User: The target is a Vibrio protein of the glycerol dehydratase reactivase beta/small subunit family. What chemical problem does its surface pose for a helical minibinder?

Reply: Much of the site is loop, mixing prolines, leucines and phenylalanines with polar side chains and backbone groups. A binder has to cover the greasy parts without stranding polar atoms that give up their water. Every structure and binding outcome here is a computed prediction, untested by experiment.

User: The target sequence is MNLFVDNKPSIHIRYNSSEFPSEWQEVLFGIEEESIPFQLEEIANQELISQAYEASQLSALSVGIACTEQEMVIHQKNLPEEAPLFTANTRTIHNSAALRALGNNAARLVKGIPFKNTFDQTGE

The starting binder is SRKYREIVRLIYEQYLPGLNEGKYQNARFMLNALIRHAPPEDRELLEEARNIFQRAMLEVQAEERRQ

The predicted pose of the binder on its target:
């Protein structure tokens, strides 16, 4: 598996569970809808900020994601480790359209194009 | 601090040239993340950077309308 994605630019997505959490499946659909490739990797480490940061450093697309069943952290290669780009929590984001838009916007960060209007991912 | 000043300089270099709505959104998103996590002494630097991008984007939009 890992050998086949070595040379392919992709968003790197790390998850801390036995399988990718179904709670975030709409995010994956949102990224795929924007035609941006991603790769998934299971991890044991529960430090999501550090994991998302490391993923962003390895990603040729400069975007890294790490999640548990309850939290998702999205990071960008040029930000300092302590300052992830945004975080999401399944206790407050449950709507499938909102999850799909989160994925669209992660991909739009890669493309450098404007975000969708349903975006409120920073909690500002 | 030197760390935040250097990061802001990199953001200026990558996103101000050829500024468009996509670059603006990216820079604004990154600066918001920095403001959320930065110590108080760096906030003025970061908010100034955010204001610079906003003014630059307004000028881009105004220039497009002058046609």
């Amino acid at each position: 598996m890992n050998l086949f994605v070595d040379n392919k630019p992709s968003i790197h997505i790390r998850y801390n569970s036995s399988e990718f959490p179904s709670e975030w499946q709409e995010v994956l659909f949102g990224i795929e809808e924007e035609s941006i490739p991603f790769q998934l990797e299971e991890i044991a480490n529960q430090e999501l900020i550090s994991q998302a940061y490391e993923a962003s450093q390895l990603s040729a697309l400069s975007v890294g994601i790490a999640c548990t069943e309850q939290e998702m952290v999205i990071h960008q290669k040029n930000l300092p480790e302590e300052a992830p780009l945004f975080t999401a929590n399944t206790r407050t984001i449950h709507n499938s359209a909102a999850l799909r838009a989160l994925g669209n916007n992660a991909a739009r960060l890669v493309k450098g194009i404007p975000f969708k209007n349903t975006f409120d991912q920073t909690g500002e | 601090s030197r760390k935040y000043r250097e990061i802001v300089r990199l953001i200026y270099e990558q996103y101000l040239p050829g500024l468009n709505e996509g670059k603006y959104q990216n820079a604004r998103f990154m600066l918001n993340a920095l403001i959320r996590h930065a110590p108080p002494e760096d906030r003025e630097l970061l908010e100034e950077a955010r204001n610079i991008f906003q003014r630059a984007m307004l000028e881009v939009q105004a220039e497009e309308r002058r046609q």

The first step edits the binder's second helix. What does R36Y do?

Reply: R36Y is predicted to bind much worse than the start. The arginine hydrogen-bonds to the backbone of target L85, on a strand, whereas the tyrosine variant has no reliable placement on the target. A stiff ring probably cannot reproduce the reach of that flexible, charged chain.

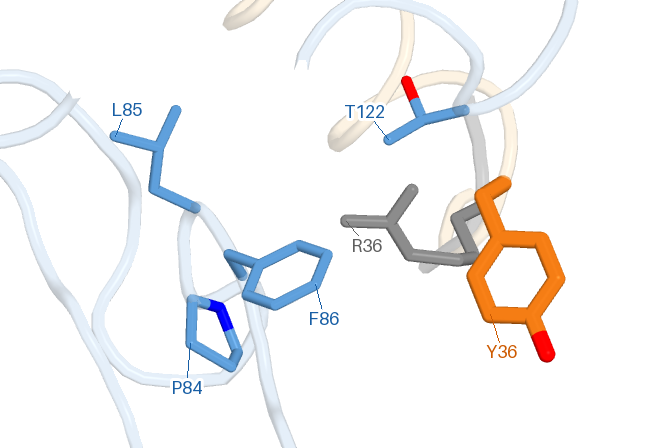
R36Y near target P84, L85 and F86, with the old side chain gray, the new one orange and target residues blue. Dashes in these pictures mark polar contacts in a single prediction; only those that persist from model to model count as bonds in the text.

User: And F29N, on the same helix?

Reply: It is predicted to impair binding severely. Binder F29 rests against target F115 and F119, and with asparagine the binding arrangement becomes uncertain. A small amide is presumably a poor substitute for a broad nonpolar face among aromatic rings.

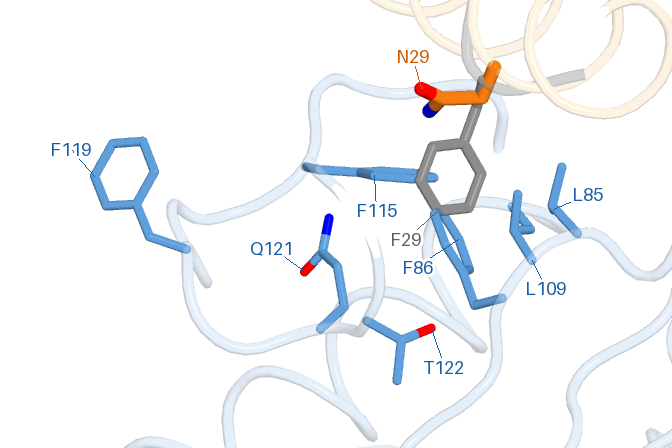
F29N with target F86, F115 and F119.

User: What about Q25F, a turn earlier?

Reply: Q25F is also predicted to bind far worse. The glutamine lies against target P114 and F115, but phenylalanine yields no trustworthy complex. Despite those nonpolar neighbors, the spot may need a slim side chain with a polar tip.

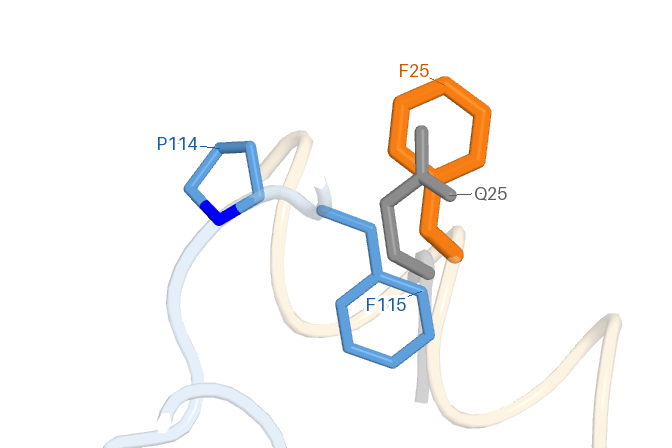
Q25F beside target P114 and F115.

User: How do Q14Y and N32R fare together?

Reply: The pair is predicted to impair binding. On the first helix, Q14 hydrogen-bonds to target N78, which Y14 only grazes. On the second, N32 has no lasting contact and R32 just brushes target F119. Binder K3 gains contact with target P80, but binder R36 loses its backbone bond to L85. The lost hydrogen bonds may explain the decline, though neither edit can be blamed alone.

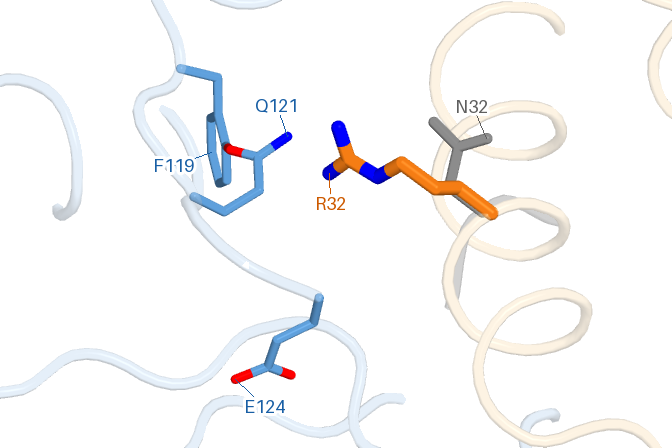
N32R near target F119, Q121 and E124.

User: What happens with R36N?

Reply: Predicted binding is much worse, so the start remains the best design so far. The variant has no dependable position in which to replace the arginine's bond to target L85. Asparagine can donate hydrogen bonds, so its failure alongside tyrosine suggests that length or positive charge matters here.

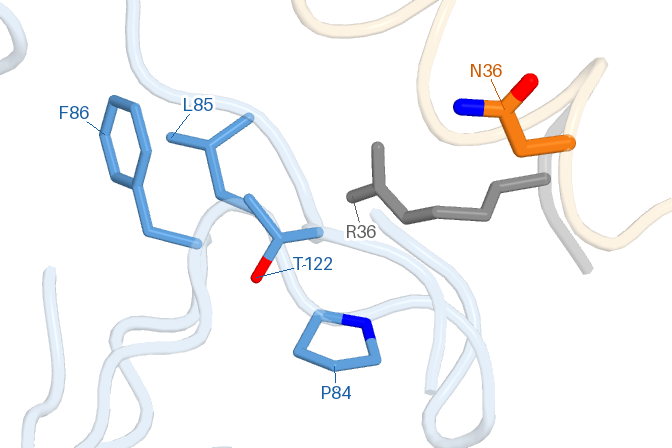
R36N near target P84, L85 and F86.

User: And N26Q, on the second helix?

Reply: N26Q is predicted to improve binding. Asparagine rests only on target L109. Glutamine keeps that contact, extends to G112 and F115, and hydrogen-bonds to the backbone of R108. The extra methylene seems to bring the amide within reach of the spot where a target helix gives way to a loop. This becomes the best design so far.

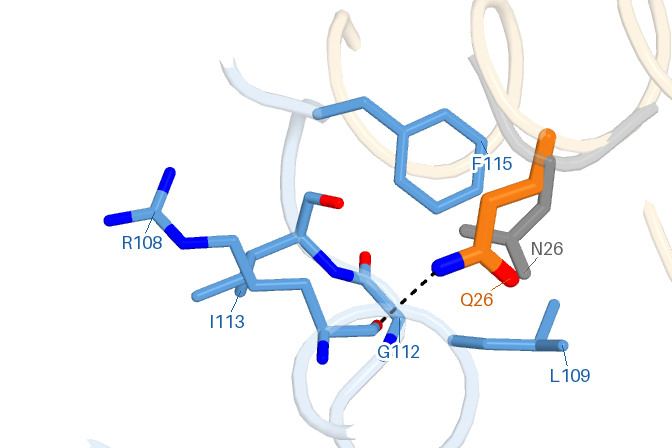
N26Q among target R108, L109, G112 and F115.

User: What comes of adding L34M and H37Y?

Reply: Together they are predicted to bind better, and both are carried forward. These positions lie farther along the second helix, where methionine covers target L79 and P80 as leucine did. Tyrosine gives up histidine's bond to the backbone of target E82, but keeps contact with E82 and A83 and adds P84. Binder Y4 also settles against target P80. Broader coverage of this proline-bearing loop may be the benefit, but the edits' shares cannot be separated.

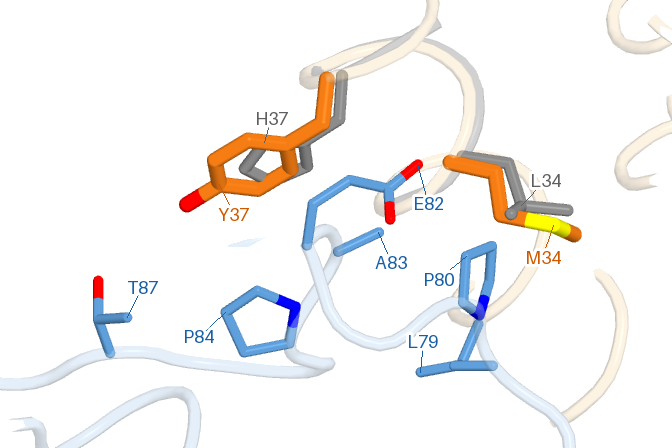
H37Y and L34M along target L79, P80, E82, A83 and P84.

User: How does Y4W do, on the first helix?

Reply: It is predicted to bind much worse than the best design so far. Tyrosine lies on target P80 and hydrogen-bonds to E82, while tryptophan keeps only the proline contact. Farther off, binder Q25 and Q26 lose backbone bonds to target F115 and L109, respectively. The larger ring, lacking the hydroxyl, may shift the whole binder.

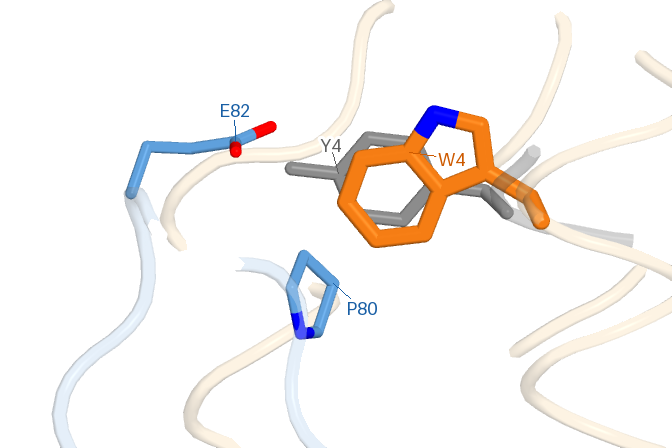
Y4W beside target P80 and E82.

User: And R28Y, on the second helix?

Reply: This edit is predicted to improve binding, and it joins the best design so far. Neither side chain makes lasting contact with the target. Elsewhere, binder Q26 trades a backbone bond to target L109 for one to I113, and binder E21 leaves target P114. The effect looks indirect, and the contacts do not clearly explain it.

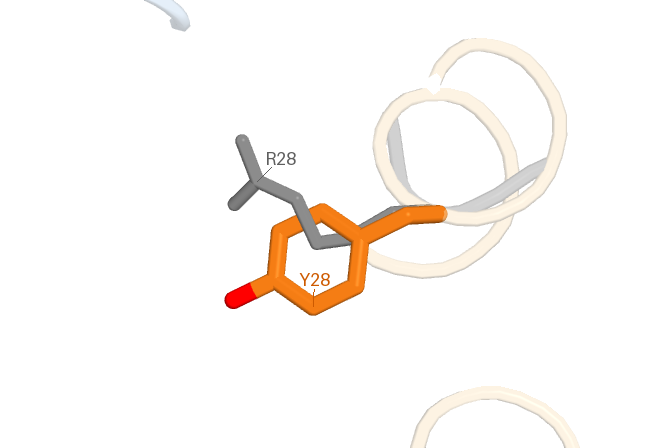
R28Y, with no target residue close enough to be drawn.

User: What does G22E do, earlier in that helix?

Reply: G22E is predicted to impair binding sharply. The glycine sits lightly against the target loop of G112, I113 and P114, and with glutamate no convincing complex forms. Having no side chain may be what lets the helix approach so closely.

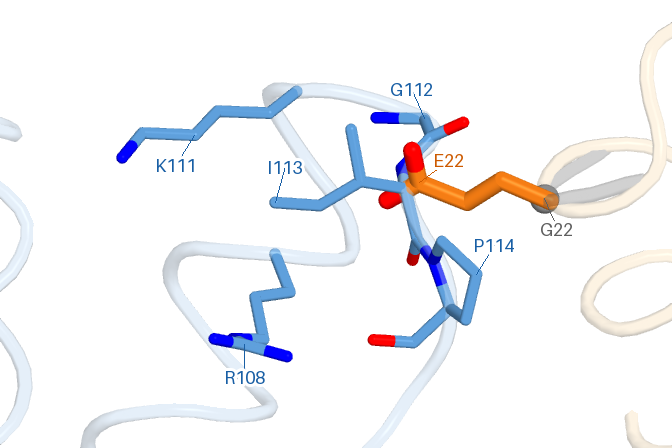
G22E laid onto the earlier design's pose, near target G112, I113 and P114.

User: What about I7T with R36K?

Reply: Predicted binding is essentially unchanged, and the pair is not kept. On the first helix, I7 packs against target P80, whereas threonine only skims N78 and P80. Binder R36 by now merely brushes target P84 and T122, and lysine has no persistent contact. Lysine's length and charge may suffice, but the binder has changed since the earlier edits at 36, and the paired effects could offset each other.

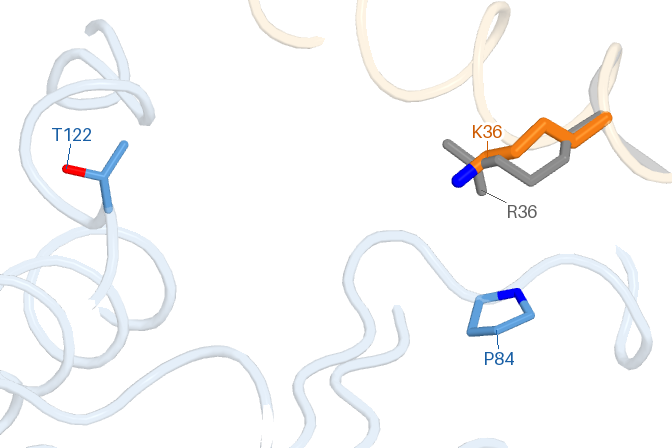
R36K near target P84 and T122.

User: And M30R, in the middle of the second helix?

Reply: With M30R, the binder is predicted to bind far worse. Methionine nestles against target L79 and L85, while the arginine variant finds no reliable fit. Putting a bulky charged group between those leucines would probably cost it water without supplying a partner.

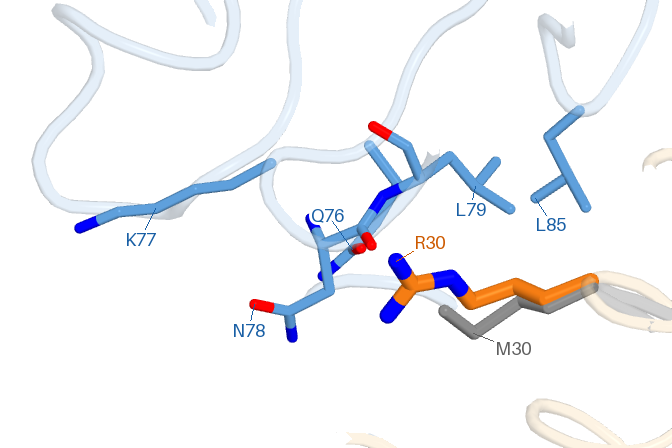
M30R laid onto the earlier design's pose, near target L79 and L85.

User: How does K23R, on the same helix, compare?

Reply: It is predicted to bind about as well, so the best design so far stands. Lysine and arginine both just graze target G112. Swapping one long cation for another apparently matters little at this fringe.

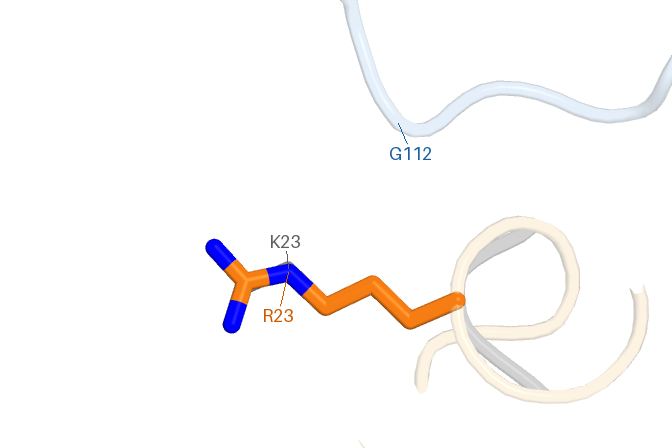
K23R beside target G112.

User: What is the result of Y37L?

Reply: Y37L is predicted to impair binding heavily. Tyrosine spreads over target E82, A83 and P84, and leucine leaves the binder's placement in doubt. Both histidine and tyrosine sit against this loop, which suggests that a flat ring suits it better than a branched aliphatic chain.

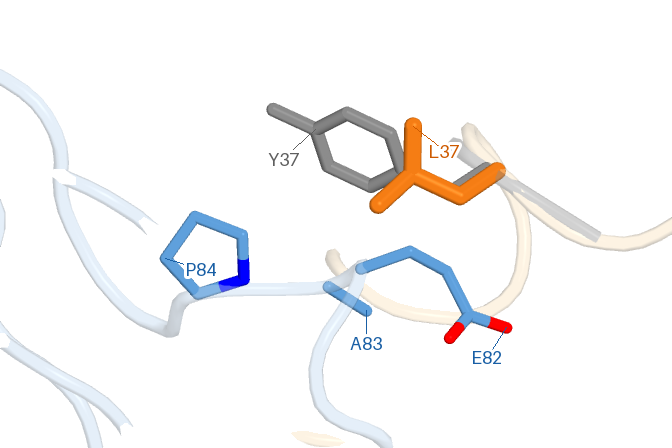
Y37L laid onto the earlier design's pose, by target E82, A83 and P84.

User: And G22D?

Reply: The variant is predicted to bind much worse. As with glutamate, glycine's light touch on target G112 through P114 gives way to an uncertain arrangement. Shortening the side chain does not help. Crowding is plausible, but both replacements are acidic, so charge could also be responsible.

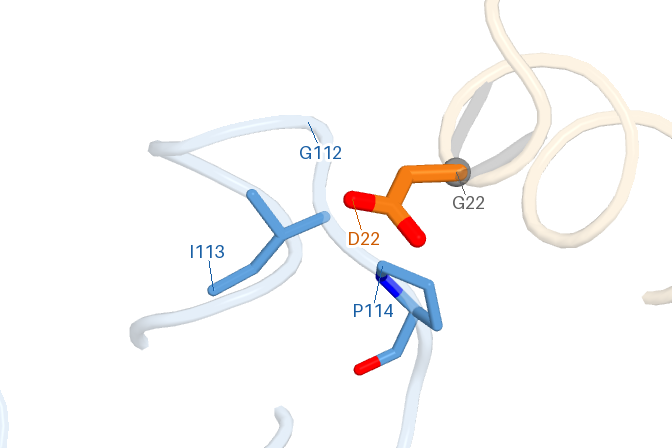
G22D laid onto the earlier design's pose, near target G112, I113 and P114.

User: What does A33L do, on the second helix?

Reply: A33L is predicted to impair binding greatly. Alanine makes only slight contact with target A83, P84 and L85, and leucine gives no credible docking. Light contact need not mean spare room, and a larger side chain probably pushes the helix away.

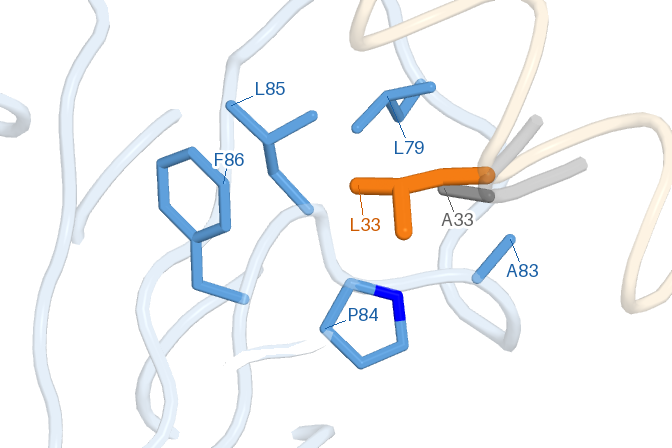
A33L laid onto the earlier design's pose, against target A83, P84 and L85.

User: How about Y15S with M30F?

Reply: That combination is predicted to bind far worse. Y15, on the first helix, only skims target Q76 and N78, while M30 lies against L79 and L85. With both replaced, the complex is too uncertain to assign contacts. Phenylalanine may be too rigid for methionine's space, or serine may remove support within the binder, and this step cannot distinguish the two.

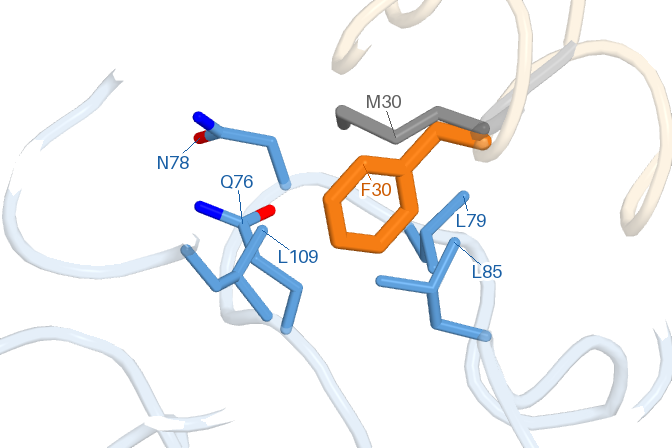
M30F laid onto the earlier design's pose, near target Q76, L79 and L85.

User: And F29L with M30I?

Reply: These edits are predicted to impair binding badly. Binder F29 now contacts target F86, F115 and Q121, with M30 next door on L79 and L85, but the variant has no secure placement. Both replacements are hydrophobic, so greasiness alone seems insufficient. The ring, the unbranched chain or both may be needed.

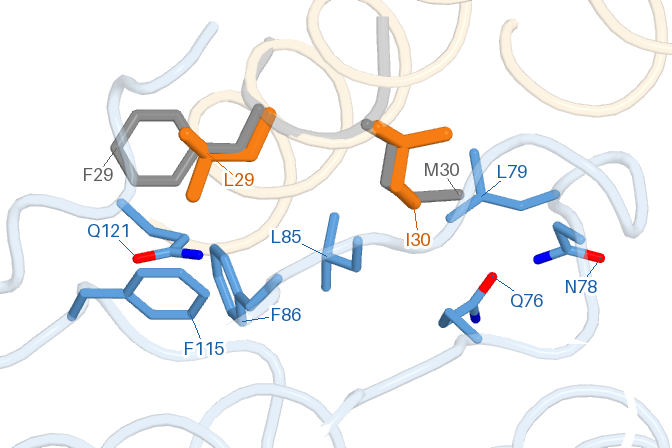
F29L and M30I among target L79, L85, F86, F115 and Q121.

User: What happens with Q26F?

Reply: Q26F is predicted to bind much worse. Glutamine hydrogen-bonds to the backbone of target R108 and I113 while touching L109, G112 and F115. Phenylalanine rests on just Q76 and L109 and cannot make those bonds. Taken with the shorter asparagine, this suggests the position needs both reach and a polar tip.

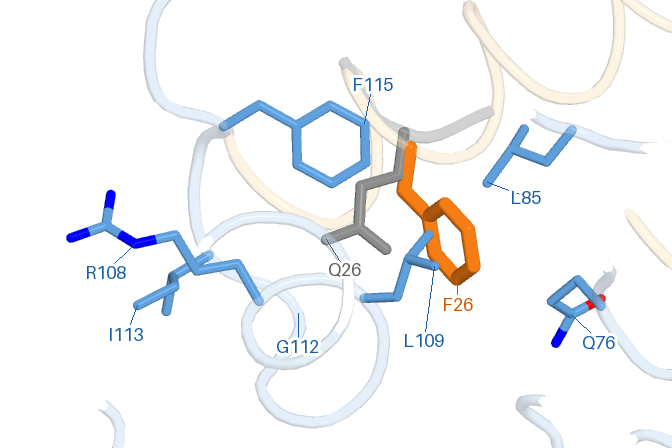
Q26F among target Q76, R108, L109 and I113.

User: Which design comes out best overall?

Reply: The one carrying N26Q, R28Y, L34M and H37Y. It is predicted to bind far better than the start, with a confidently modelled interface.

Its sequence is SRKYREIVRLIYEQYLPGLNEGKYQQAYFMLNAMIRYAPPEDRELLEEARNIFQRAMLEVQAEERRQ

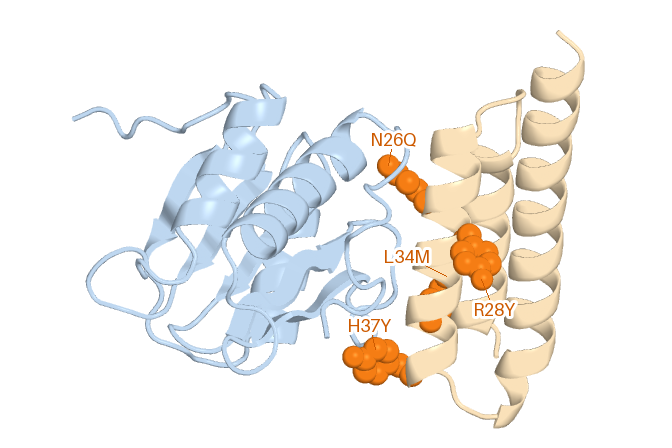
The whole final complex, with the target pale blue, the binder pale orange and side chains that differ from the start as orange spheres.

User: So what does this target want from a binder?

Reply: The predictions favor a second helix that combines close nonpolar packing with amides that reach the target's backbone. Its center is binder F29 against target F86 and F115, and the flexible M30 against target L79 and L85. At one end, binder Q25 bonds to the backbone of F115, and Q26 to that of R108 and I113. At the other, M34 and the flat ring of Y37 cover the target loop from L79 to P84, though the evidence for M34 comes only from a paired edit.

From the first helix, the favored design offers Y4 to target P80 and E82, K3 for a salt bridge with E82, I7 against P80, and Q14 for a hydrogen bond to N78. The predictions also favor tyrosine at binder position 28, for unclear reasons, and a long cation at 36, while 23 accepts lysine or arginine.

They argue against acidic side chains in place of binder G22, added bulk at A33, phenylalanine at 25 or 26, tryptophan at 4, positive charge at 30, and loss of the ring at 29 or 37.